# Binder substitutions against the terminase small subunit

The target is the terminase small subunit from Enterobacteriaceae.

Target sequence: MSDQQAKFAEHVVNGESRTEAYRKSGYAREGAVAWAAASRLLRNVKVSRYVHHLRNERQKRYAAELDDVIGQLTAIINADPNEISQYRRVNCRYCWGSDHKYQWRDIAEQLSAERKAESDGAAPPDTSGGIGFVDNADPNPECPRCNGEGVGEPFFADTRDLEGDARYLLQGVKLGKFGIEILTADKDSARKELACLILLRSTSERQAQLDIERLELQNEKLKREIDMLKDGDQDNAIVVHNLLPIPGR

Starting binder: SSHMFYMQAMAAPVVDEIQDVSNSLQEAADKIVRKTKNKKLVRDLDDAELRLDRKAMVADESGNDDDDMREAKRAFRALLAAYEALKNQ

The predicted pose of the binder on its target:
């Protein structure tokens, strides 16, 4: 296959008319000869295979880009918002303290509370509940203060640690008037877009199948018309027209 | 070369190979067509190419019927003669 033939195929795949593709590929002819020569190039087996190859490569890229978009929309739809933010019920300060008294994190916390009480002129804090409070312990079911319900706390993941589908749900973090707001994709909008893309793909595939079937029927019709003319006619090339319907001929 | 075009086309078992040779011939002829002022020789070449295209279409549709291939090869010889006239002007 020559370089000019390869350029012609590339221009055809890019959507140019056959005569414009022919001209841009370096061929010199014009008018009806150019149209006929361009049509012959399209029928050439090597050129036709290369056009088909280029169209298949273009379709693979488009399908991959579309599949990537579908994958991102699907990830948004399936993402668990609990991967980004949660409402947790955790122990209160009295859940695990000695005799269910106020449990301190460490001695530094106790000392800081003593200094604050002294500064405010208040009584020293009660330290009899001991040390060892951790923020994320489960509530004590027997806690007399919270009755095993604990306290509710918002929890926000480090968004750098998000994995899987949640990465696509996150759209950003902003500082609002009353604190940090996590922006997430709209799952209902993602469902609507996904449904639209799936429908468009199915429609396009069905239309392509119908076009192939139409062309096959047209070829069968033309072959029958040519066969009928060969039985009784001269052997010149024939443009067959309007012999349909001819039942039994 | 013109001899090579002839040998390749006459040995072709299917019309697609005749069309391959014709495409190569057309690319060679374009170099001369760009420079020549002899419009009659260009028209003769164009007419021969169109005739070959019609015969090749018939041969393609018949699945390379022997008679249709013979006609396509005859049309190719006429094309080659028009090319030789253009080349040797």
């Amino acid at each position: 296959m020559s370089d000019q033939q390869a350029k012609f195929a590339e221009h055809v795949v890019n959507g140019e008319s056959r005569t414009e593709a022919y001209r841009k590929s370096g061929y010199a002819r014009e008018g009806a000869v150019a149209w006929a020569a361009a049509s012959r190039l399209l029928r050439n087996v090597k050129v036709s295979r290369y056009v088909h190859h280029l169209r298949n490569e273009r379709q693979k890229r488009y399908a991959a880009e579309l599949d990537d978009v579908i994958g991102q929309l699907t990830a948004i739809i399936n993402a668990d918002p609990n991967e980004i933010s949660q409402y947790r019920r955790v122990n209160c300060r009295y859940c695990w303290g000695s005799d269910h008294k106020y449990q301190w994190r460490d001695i530094a916390e106790q000392l800081s509370a003593e200094r604050k009480a002294e500064s405010d002129g208040a009584a020293p804090p009660d330290t009899s509940g001991g040390i060892g409070f951790v923020d994320n312990a489960d509530p004590n079911p027997e806690c007399p203060r919270c009755n095993g319900e604990g306290v509710g706390e918002p929890f926000f993941a480090d968004t750098r640690d998000l994995e899987g589908d949640a990465r696509y749900l996150l759209q950003g973090v902003k500082l609002g008037k009353f604190g940090i707001e996590i922006l997430t994709a709209d799952k209902d909008s993602a469902r609507k877009e996904l449904a639209c893309l799936i429908l468009l793909r199915s429609t396009s595939e069905r239309q392509a199948q119908l076009d192939i079937e139409r062309l096959e029927l047209q070829n069968e019709k033309l072959k029958r018309e040519i066969d009928m003319l060969k039985d009784g006619d001269q052997d010149n090339a024939i443009v067959v027209h309007n012999l349909l319907p001819i039942p039994g001929r | 070369s013109s001899h090579m075009f002839y040998m390749q086309a006459m040995a072709a078992p299917v019309v697609d190979e005749i069309q391959d040779v014709s495409n190569s011939l057309q690319e060679a002829a374009d170099k001369i067509v760009r420079k020549t002022k002899n419009k009659k020789l260009v028209r003769d070449l164009d007419d021969a190419e169109l005739r070959l295209d019609r015969k090749a279409m018939v041969a393609d549709e018949s699945g390379n019927d022997d008679d249709d291939m013979r006609e396509a090869k005859r049309a190719f010889r006429a094309l080659l003669a028009a090319y030789e006239a253009l080349k040797n002007q």

Every structure and binding effect described here comes from computational prediction, not from measurement.

## 1. Glu27→Val

The starting binder is the first template, the design a mutant must beat. Its placement on the target is uncertain, so its Glu27, in helix 2, has no assignable contacts. Is Glu27→Val predicted to give a better, worse or equivalent binder?

Result: A worse binder, so the template stays. The mutant cannot be placed reliably either, leaving no contacts to explain the drop.

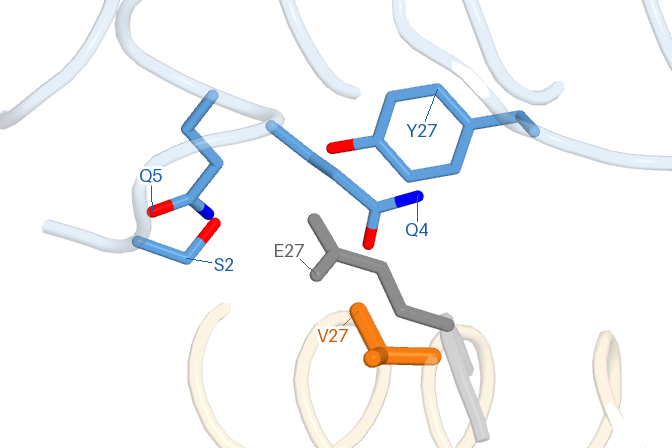
Glu27→Val, with the old side chain in gray, the new one in orange, and target Ser2, Gln4, Gln5 and Tyr27 in blue. Each close-up shows one of several predicted models, with close polar atoms joined by dashes; the description keeps to bonds found in a majority of the models.

## 2. Arg34→Asn

Binder Arg34, also in helix 2, likewise has no defined partner. Would the shorter, neutral Arg34→Asn be expected to bind less well than the template?

Result: Yes, less well, and arginine is kept. With neither design docked convincingly, the cause remains open.

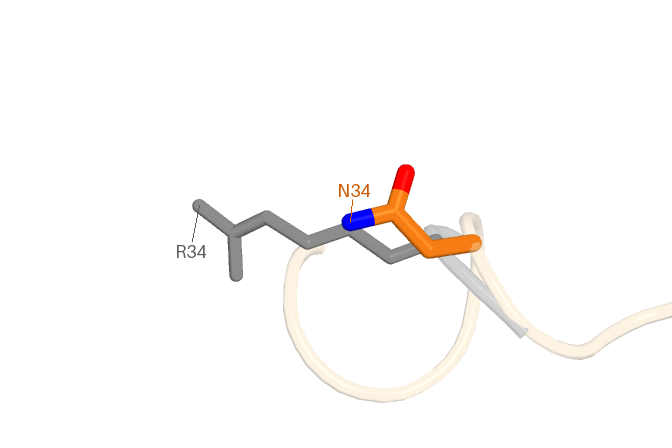
Arg34→Asn, with the old binder overlaid on the mutant's pose and no target residue near enough to draw.

## 3. Ser22→Thr

Ser22 lies in helix 2 of the same uncertainly placed template. Threonine keeps its hydroxyl and adds a methyl group. Briefly, what does Ser22→Thr do to predicted binding?

Result: It improves it greatly, and this mutant becomes the template. The binder now takes a defined position, with Thr22 resting against target Arg40. The methyl probably supplies a nonpolar surface for the arginine's hydrocarbon stem.

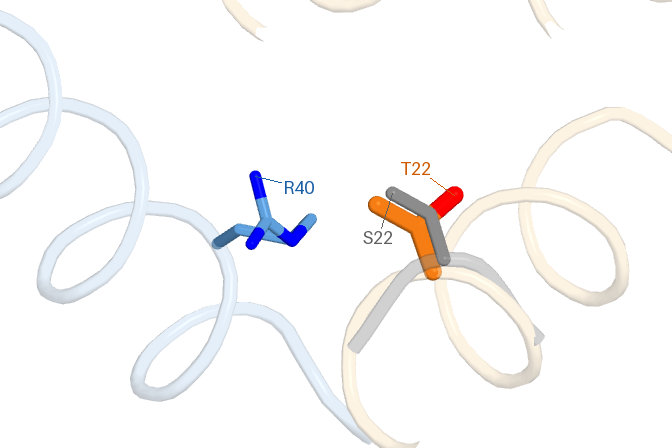
Ser22→Thr beside target Arg40, with the old binder overlaid on the mutant's pose.

## 4. Leu50→Glu

Binder Leu50, in helix 3, nestles against target Ala32 and Val33. Is Leu50→Glu expected to enhance or reduce affinity?

Result: It is expected to reduce it sharply, so leucine stays. The mutant has no reliable placement. A likely reason is that a carboxylate must shed water to sit against this nonpolar patch and gets nothing in return.

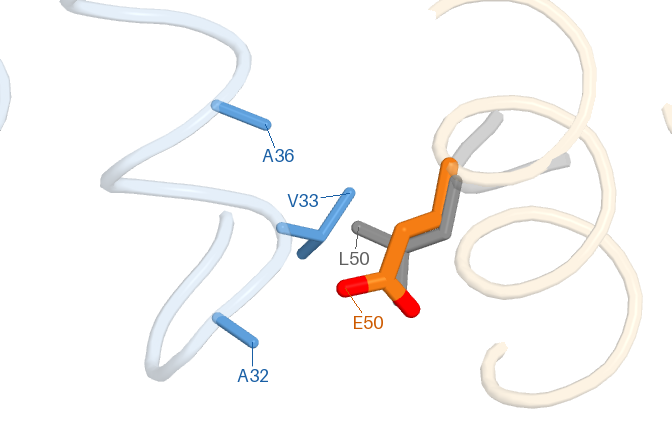
Leu50→Glu overlaid on the template's pose, with target Ala32, Val33 and Ala36.

## 5. Gln26→Ile

Binder Gln26, in helix 2, hydrogen-bonds to target Tyr22 and Arg40 and leans on that tyrosine. How would Gln26→Ile change the modelled engagement with the target?

Result: It weakens engagement, and glutamine is retained. Ile26 only grazes target Tyr22, Arg29 and Arg40. Binder Glu49 gains a salt bridge to target Arg40, but this apparently cannot make up for the lost hydrogen bonds and packing.

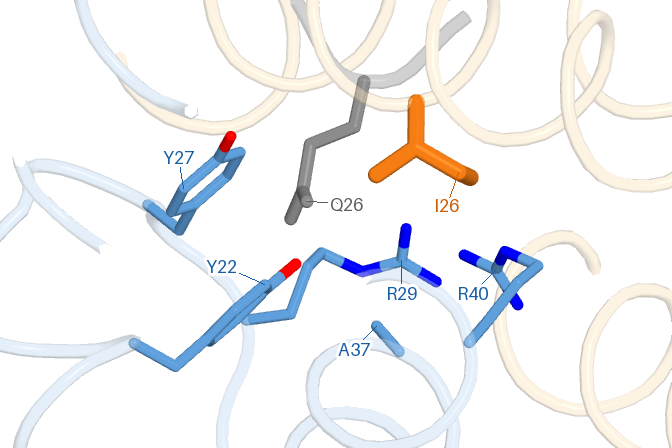
Gln26→Ile among target Tyr22, Tyr27, Arg29, Ala37 and Arg40.

## 6. Asp30→Glu

Binder Asp30, in helix 2, sits against target Ala28 and hydrogen-bonds to its backbone. Would predicted binding be better or worse after Asp30→Glu, which keeps the charge and adds a methylene?

Result: Far worse, so aspartate remains. The binder no longer docks convincingly. A backbone partner has little freedom to move, so the longer side chain may overshoot the hydrogen bond.

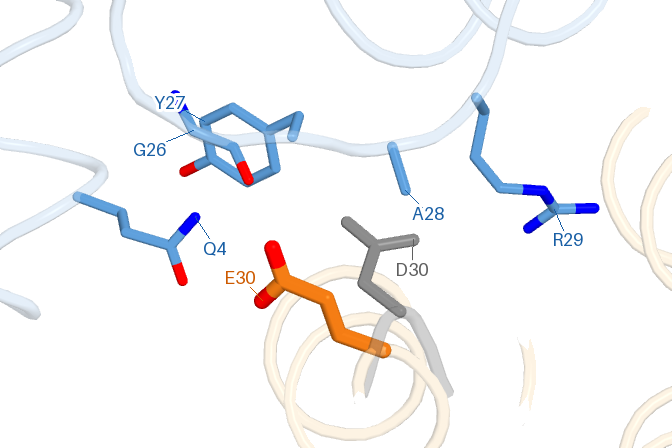
Asp30→Glu overlaid on the template's pose, with target Gln4, Gly26, Tyr27, Ala28 and Arg29.

## 7. Asp46→Ser

Binder Asp46, in helix 3, forms a salt bridge with target Arg29 and touches target Val33. Is Asp46→Ser predicted to make a better, worse or equivalent binder?

Result: A worse binder, and the template stands. Ser46 still hydrogen-bonds to target Arg29, but a neutral hydroxyl is probably a poor substitute for a charge pair. Packing is also lost elsewhere: binder Gln26, Leu45 and Glu49 no longer press against target Tyr22, Arg29 and Val33, respectively.

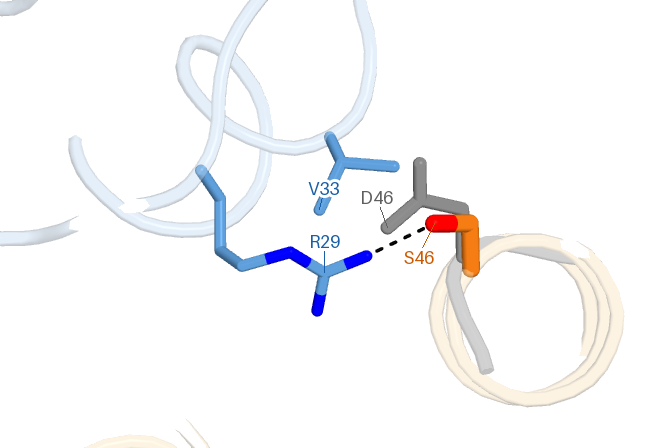
Asp46→Ser beside target Arg29 and Val33.

## 8. Val42→Glu

Binder Val42, in helix 3, just brushes target Arg29. Would the Val42→Glu mutant be expected to bind less well than the template?

Result: Yes, much less well, so valine stays. Although an acid near an arginine looks attractive, the binder's placement becomes uncertain. Valine's faint contact does not explain so large a loss; the new charge might disturb the binder's own packing or repel its nearby Asp46.

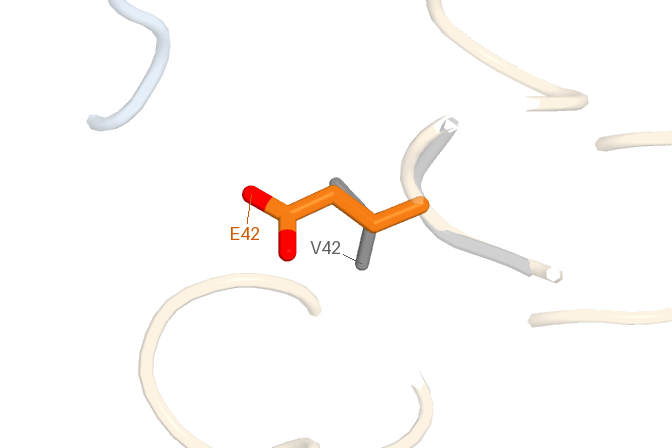
Val42→Glu overlaid on the template's pose, with no target residue near enough to draw.

## 9. Asn64→Leu

Asn64 sits in a binder loop and makes no lasting contact with the target. In brief, how does Asn64→Leu affect predicted binding?

Result: It impairs it, and asparagine is kept. Leu64 finds no steady partner either. Binder Asp20 and Glu49 gain salt bridges to target Lys46 and Arg40, respectively, while binder Leu50 loses its packing against target Ala32. These mixed, indirect changes offer no clear explanation.

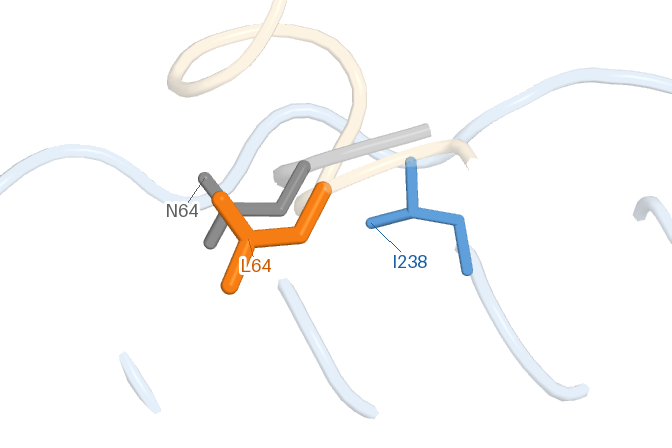
Asn64→Leu with target Ile238.

## 10. Gln19→Glu

Binder Gln19, in helix 2, lies against target Arg40. Glutamate has nearly the same shape but carries a negative charge. Is Gln19→Glu expected to enhance or reduce affinity?

Result: It is expected to enhance it, and the template now carries both Glu19 and Thr22. Glu19 keeps the packing against target Arg40 and adds a salt bridge to target Arg43. Binder Glu49 also pairs with target Arg40, but that bridge appears in the losing mutants 5 and 9 too, so the Arg43 pairing is the likelier source of the gain.

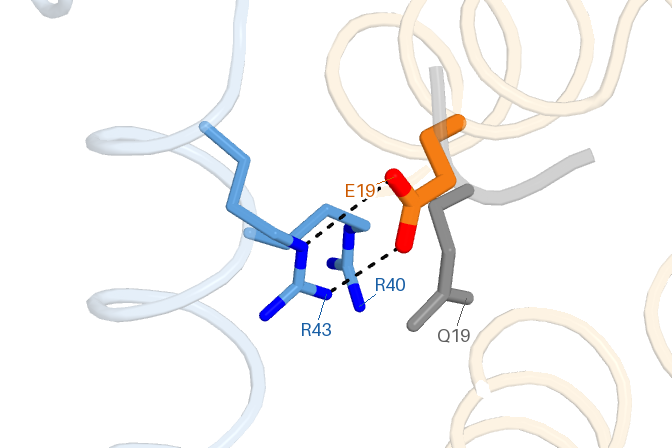
Gln19→Glu beside target Arg40 and Arg43.

## 11. Asn23→Phe

Binder Asn23, in helix 2, hydrogen-bonds to target Arg40 and fits against both it and Leu41. How would Asn23→Phe change the modelled engagement?

Result: It weakens engagement, so asparagine stays. Phe23 contacts target Arg40, Leu41 and Asn44, but the hydrogen bond is gone. The ring seems to displace its binder neighbours as well: Glu19 loses its bridge to target Arg43, Thr22 its packing against target Arg40, and Gln26 its hydrogen bond to target Tyr22. New packing between binder Asp30 and target Tyr27 evidently does not compensate.

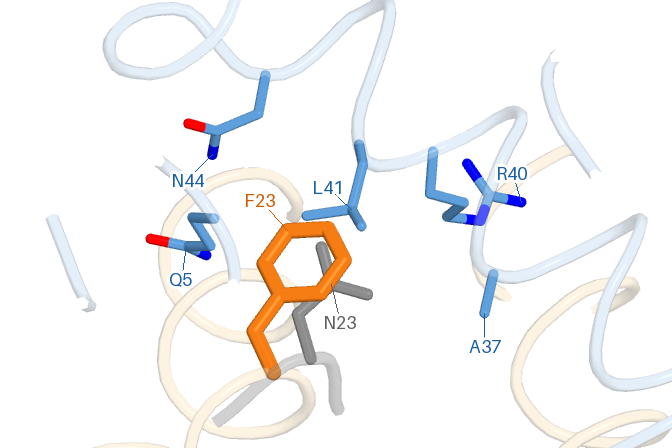
Asn23→Phe among target Gln5, Ala37, Arg40, Leu41 and Asn44.

## 12. Asp46→Arg

In the current template, Asp46 still pairs with target Arg29 and touches target Val33. Would predicted binding be better or worse after Asp46→Arg?

Result: Far worse, and aspartate is retained. No dependable binding position emerges, plausibly because the bulky new arginine repels target Arg29. This fits the serine mutant: removing the negative charge hurts, and reversing it appears to hurt more.

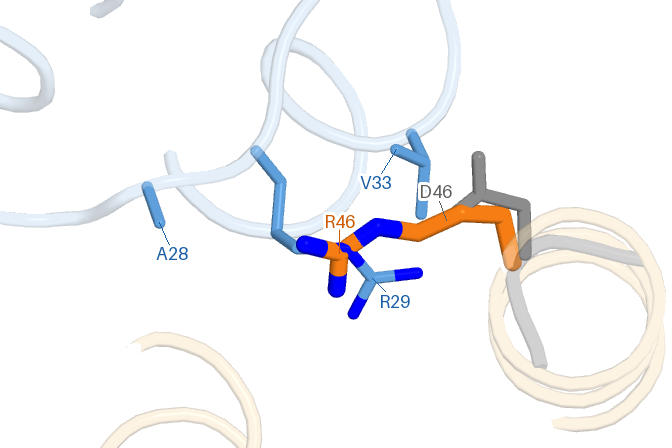
Asp46→Arg overlaid on the template's pose, with target Ala28, Arg29 and Val33.

## 13. Gln26→Lys

Binder Gln26 now hydrogen-bonds to target Tyr22 and rests against target Tyr22 and Tyr27. Is Gln26→Lys predicted to give a better, worse or equivalent binder?

Result: A much worse binder, with no trustworthy placement, so glutamine stays. Like isoleucine, lysine lacks the amide that seems to suit this site. It also brings a positive charge near target Arg29 and Arg40, which may account for the heavier penalty.

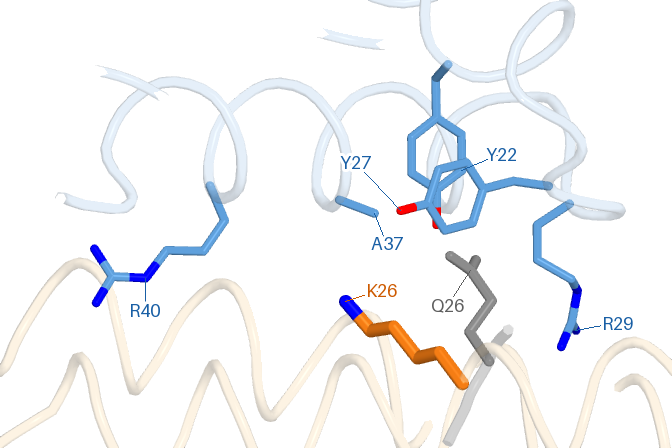
Gln26→Lys among target Tyr22, Tyr27, Arg29, Ala37 and Arg40.

## 14. Arg34→Tyr

In this template, Arg34 hydrogen-bonds to the backbone of target Gly26 and lies along target Ala28. Would the Arg34→Tyr mutant be expected to bind less well?

Result: Yes, far less well, and arginine is kept. The binder loses its defined position. Arginine's long, flexible side chain may reach the target loop in a way that neither a rigid tyrosine nor the short asparagine of mutant 2 can.

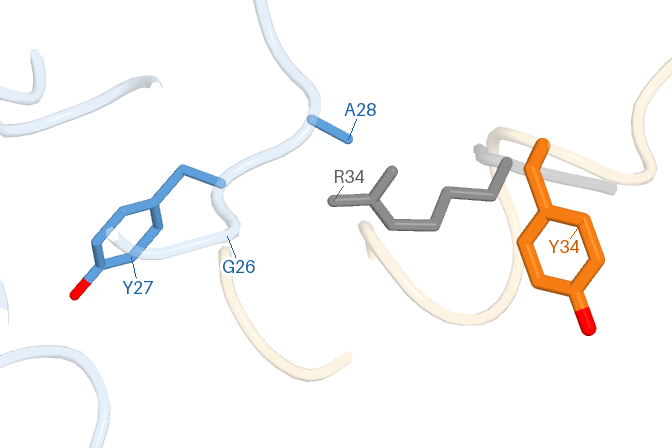
Arg34→Tyr overlaid on the template's pose, with target Gly26, Tyr27 and Ala28.

## 15. Asp30→Phe

Binder Asp30 still touches target Ala28 and hydrogen-bonds to its backbone. Briefly, what does Asp30→Phe do to predicted binding?

Result: It impairs it severely, so the template is unchanged. The mutant cannot be docked with confidence. A phenyl ring cannot make the hydrogen bond, and since glutamate also fares badly, the site seems to need a short polar group.

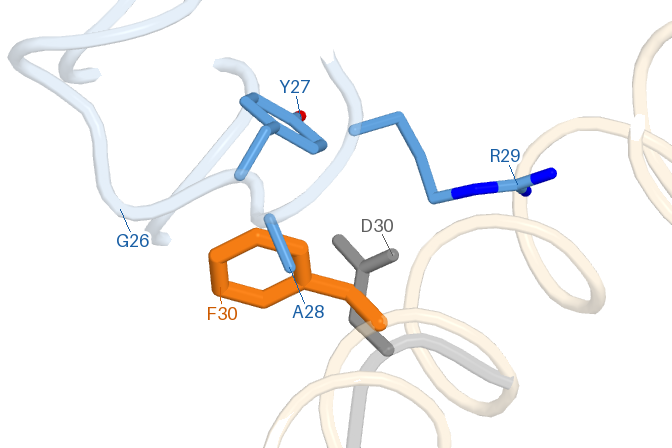
Asp30→Phe overlaid on the template's pose, with target Gly26, Tyr27, Ala28 and Arg29.

## What the predictions favor

The best design overall is Gln19→Glu/Ser22→Thr, which has a confidently modelled interface and is predicted to bind far better than the start.

Final binder: SSHMFYMQAMAAPVVDEIEDVTNSLQEAADKIVRKTKNKKLVRDLDDAELRLDRKAMVADESGNDDDDMREAKRAFRALLAAYEALKNQ

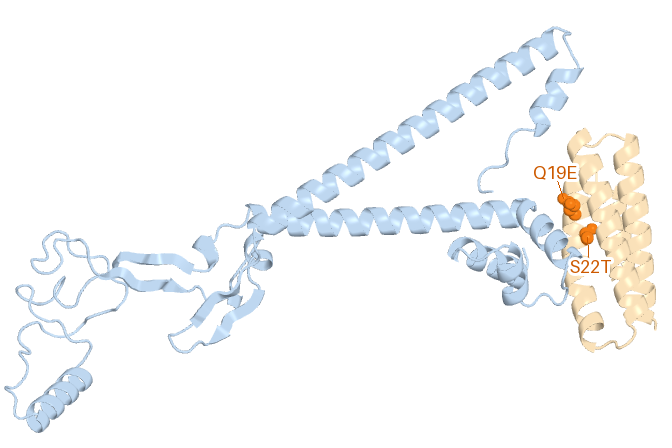
The final complex, with the target in pale blue, the binder in pale orange and the Gln19→Glu/Ser22→Thr side chains as orange spheres.

The predictions favor an acidic face, built from binder helices 2 and 3, that meets the target's basic residues. Binder Glu19 and Asp53 pair with target Arg43, Asp46 with target Arg29, Glu49 with target Arg29 and Arg40, and Asp20 with target Lys46. Of these binder positions, only 19 and 46 are tested by substitution.

Along helix 2, the models prefer closely fitted polar side chains: Thr22 and Asn23 against target Arg40, Gln26 against target Tyr22 and Tyr27, and Glu27 hydrogen-bonded to target Ser2 and Tyr27. A short Asp30 and a long Arg34 hold the target's loop backbone at Ala28 and Gly26, respectively. In helix 3, a nonpolar Leu50 is favored over the patch formed by target Ala32 and Val33.

The predictions disfavor positive charge at binder positions 26 and 46, serine at 46, and glutamate at 30, 42 and 50. They also argue against aromatic rings at 23, 30 and 34, asparagine at 34, and aliphatic replacements for the polar residues at 26, 27 and 64.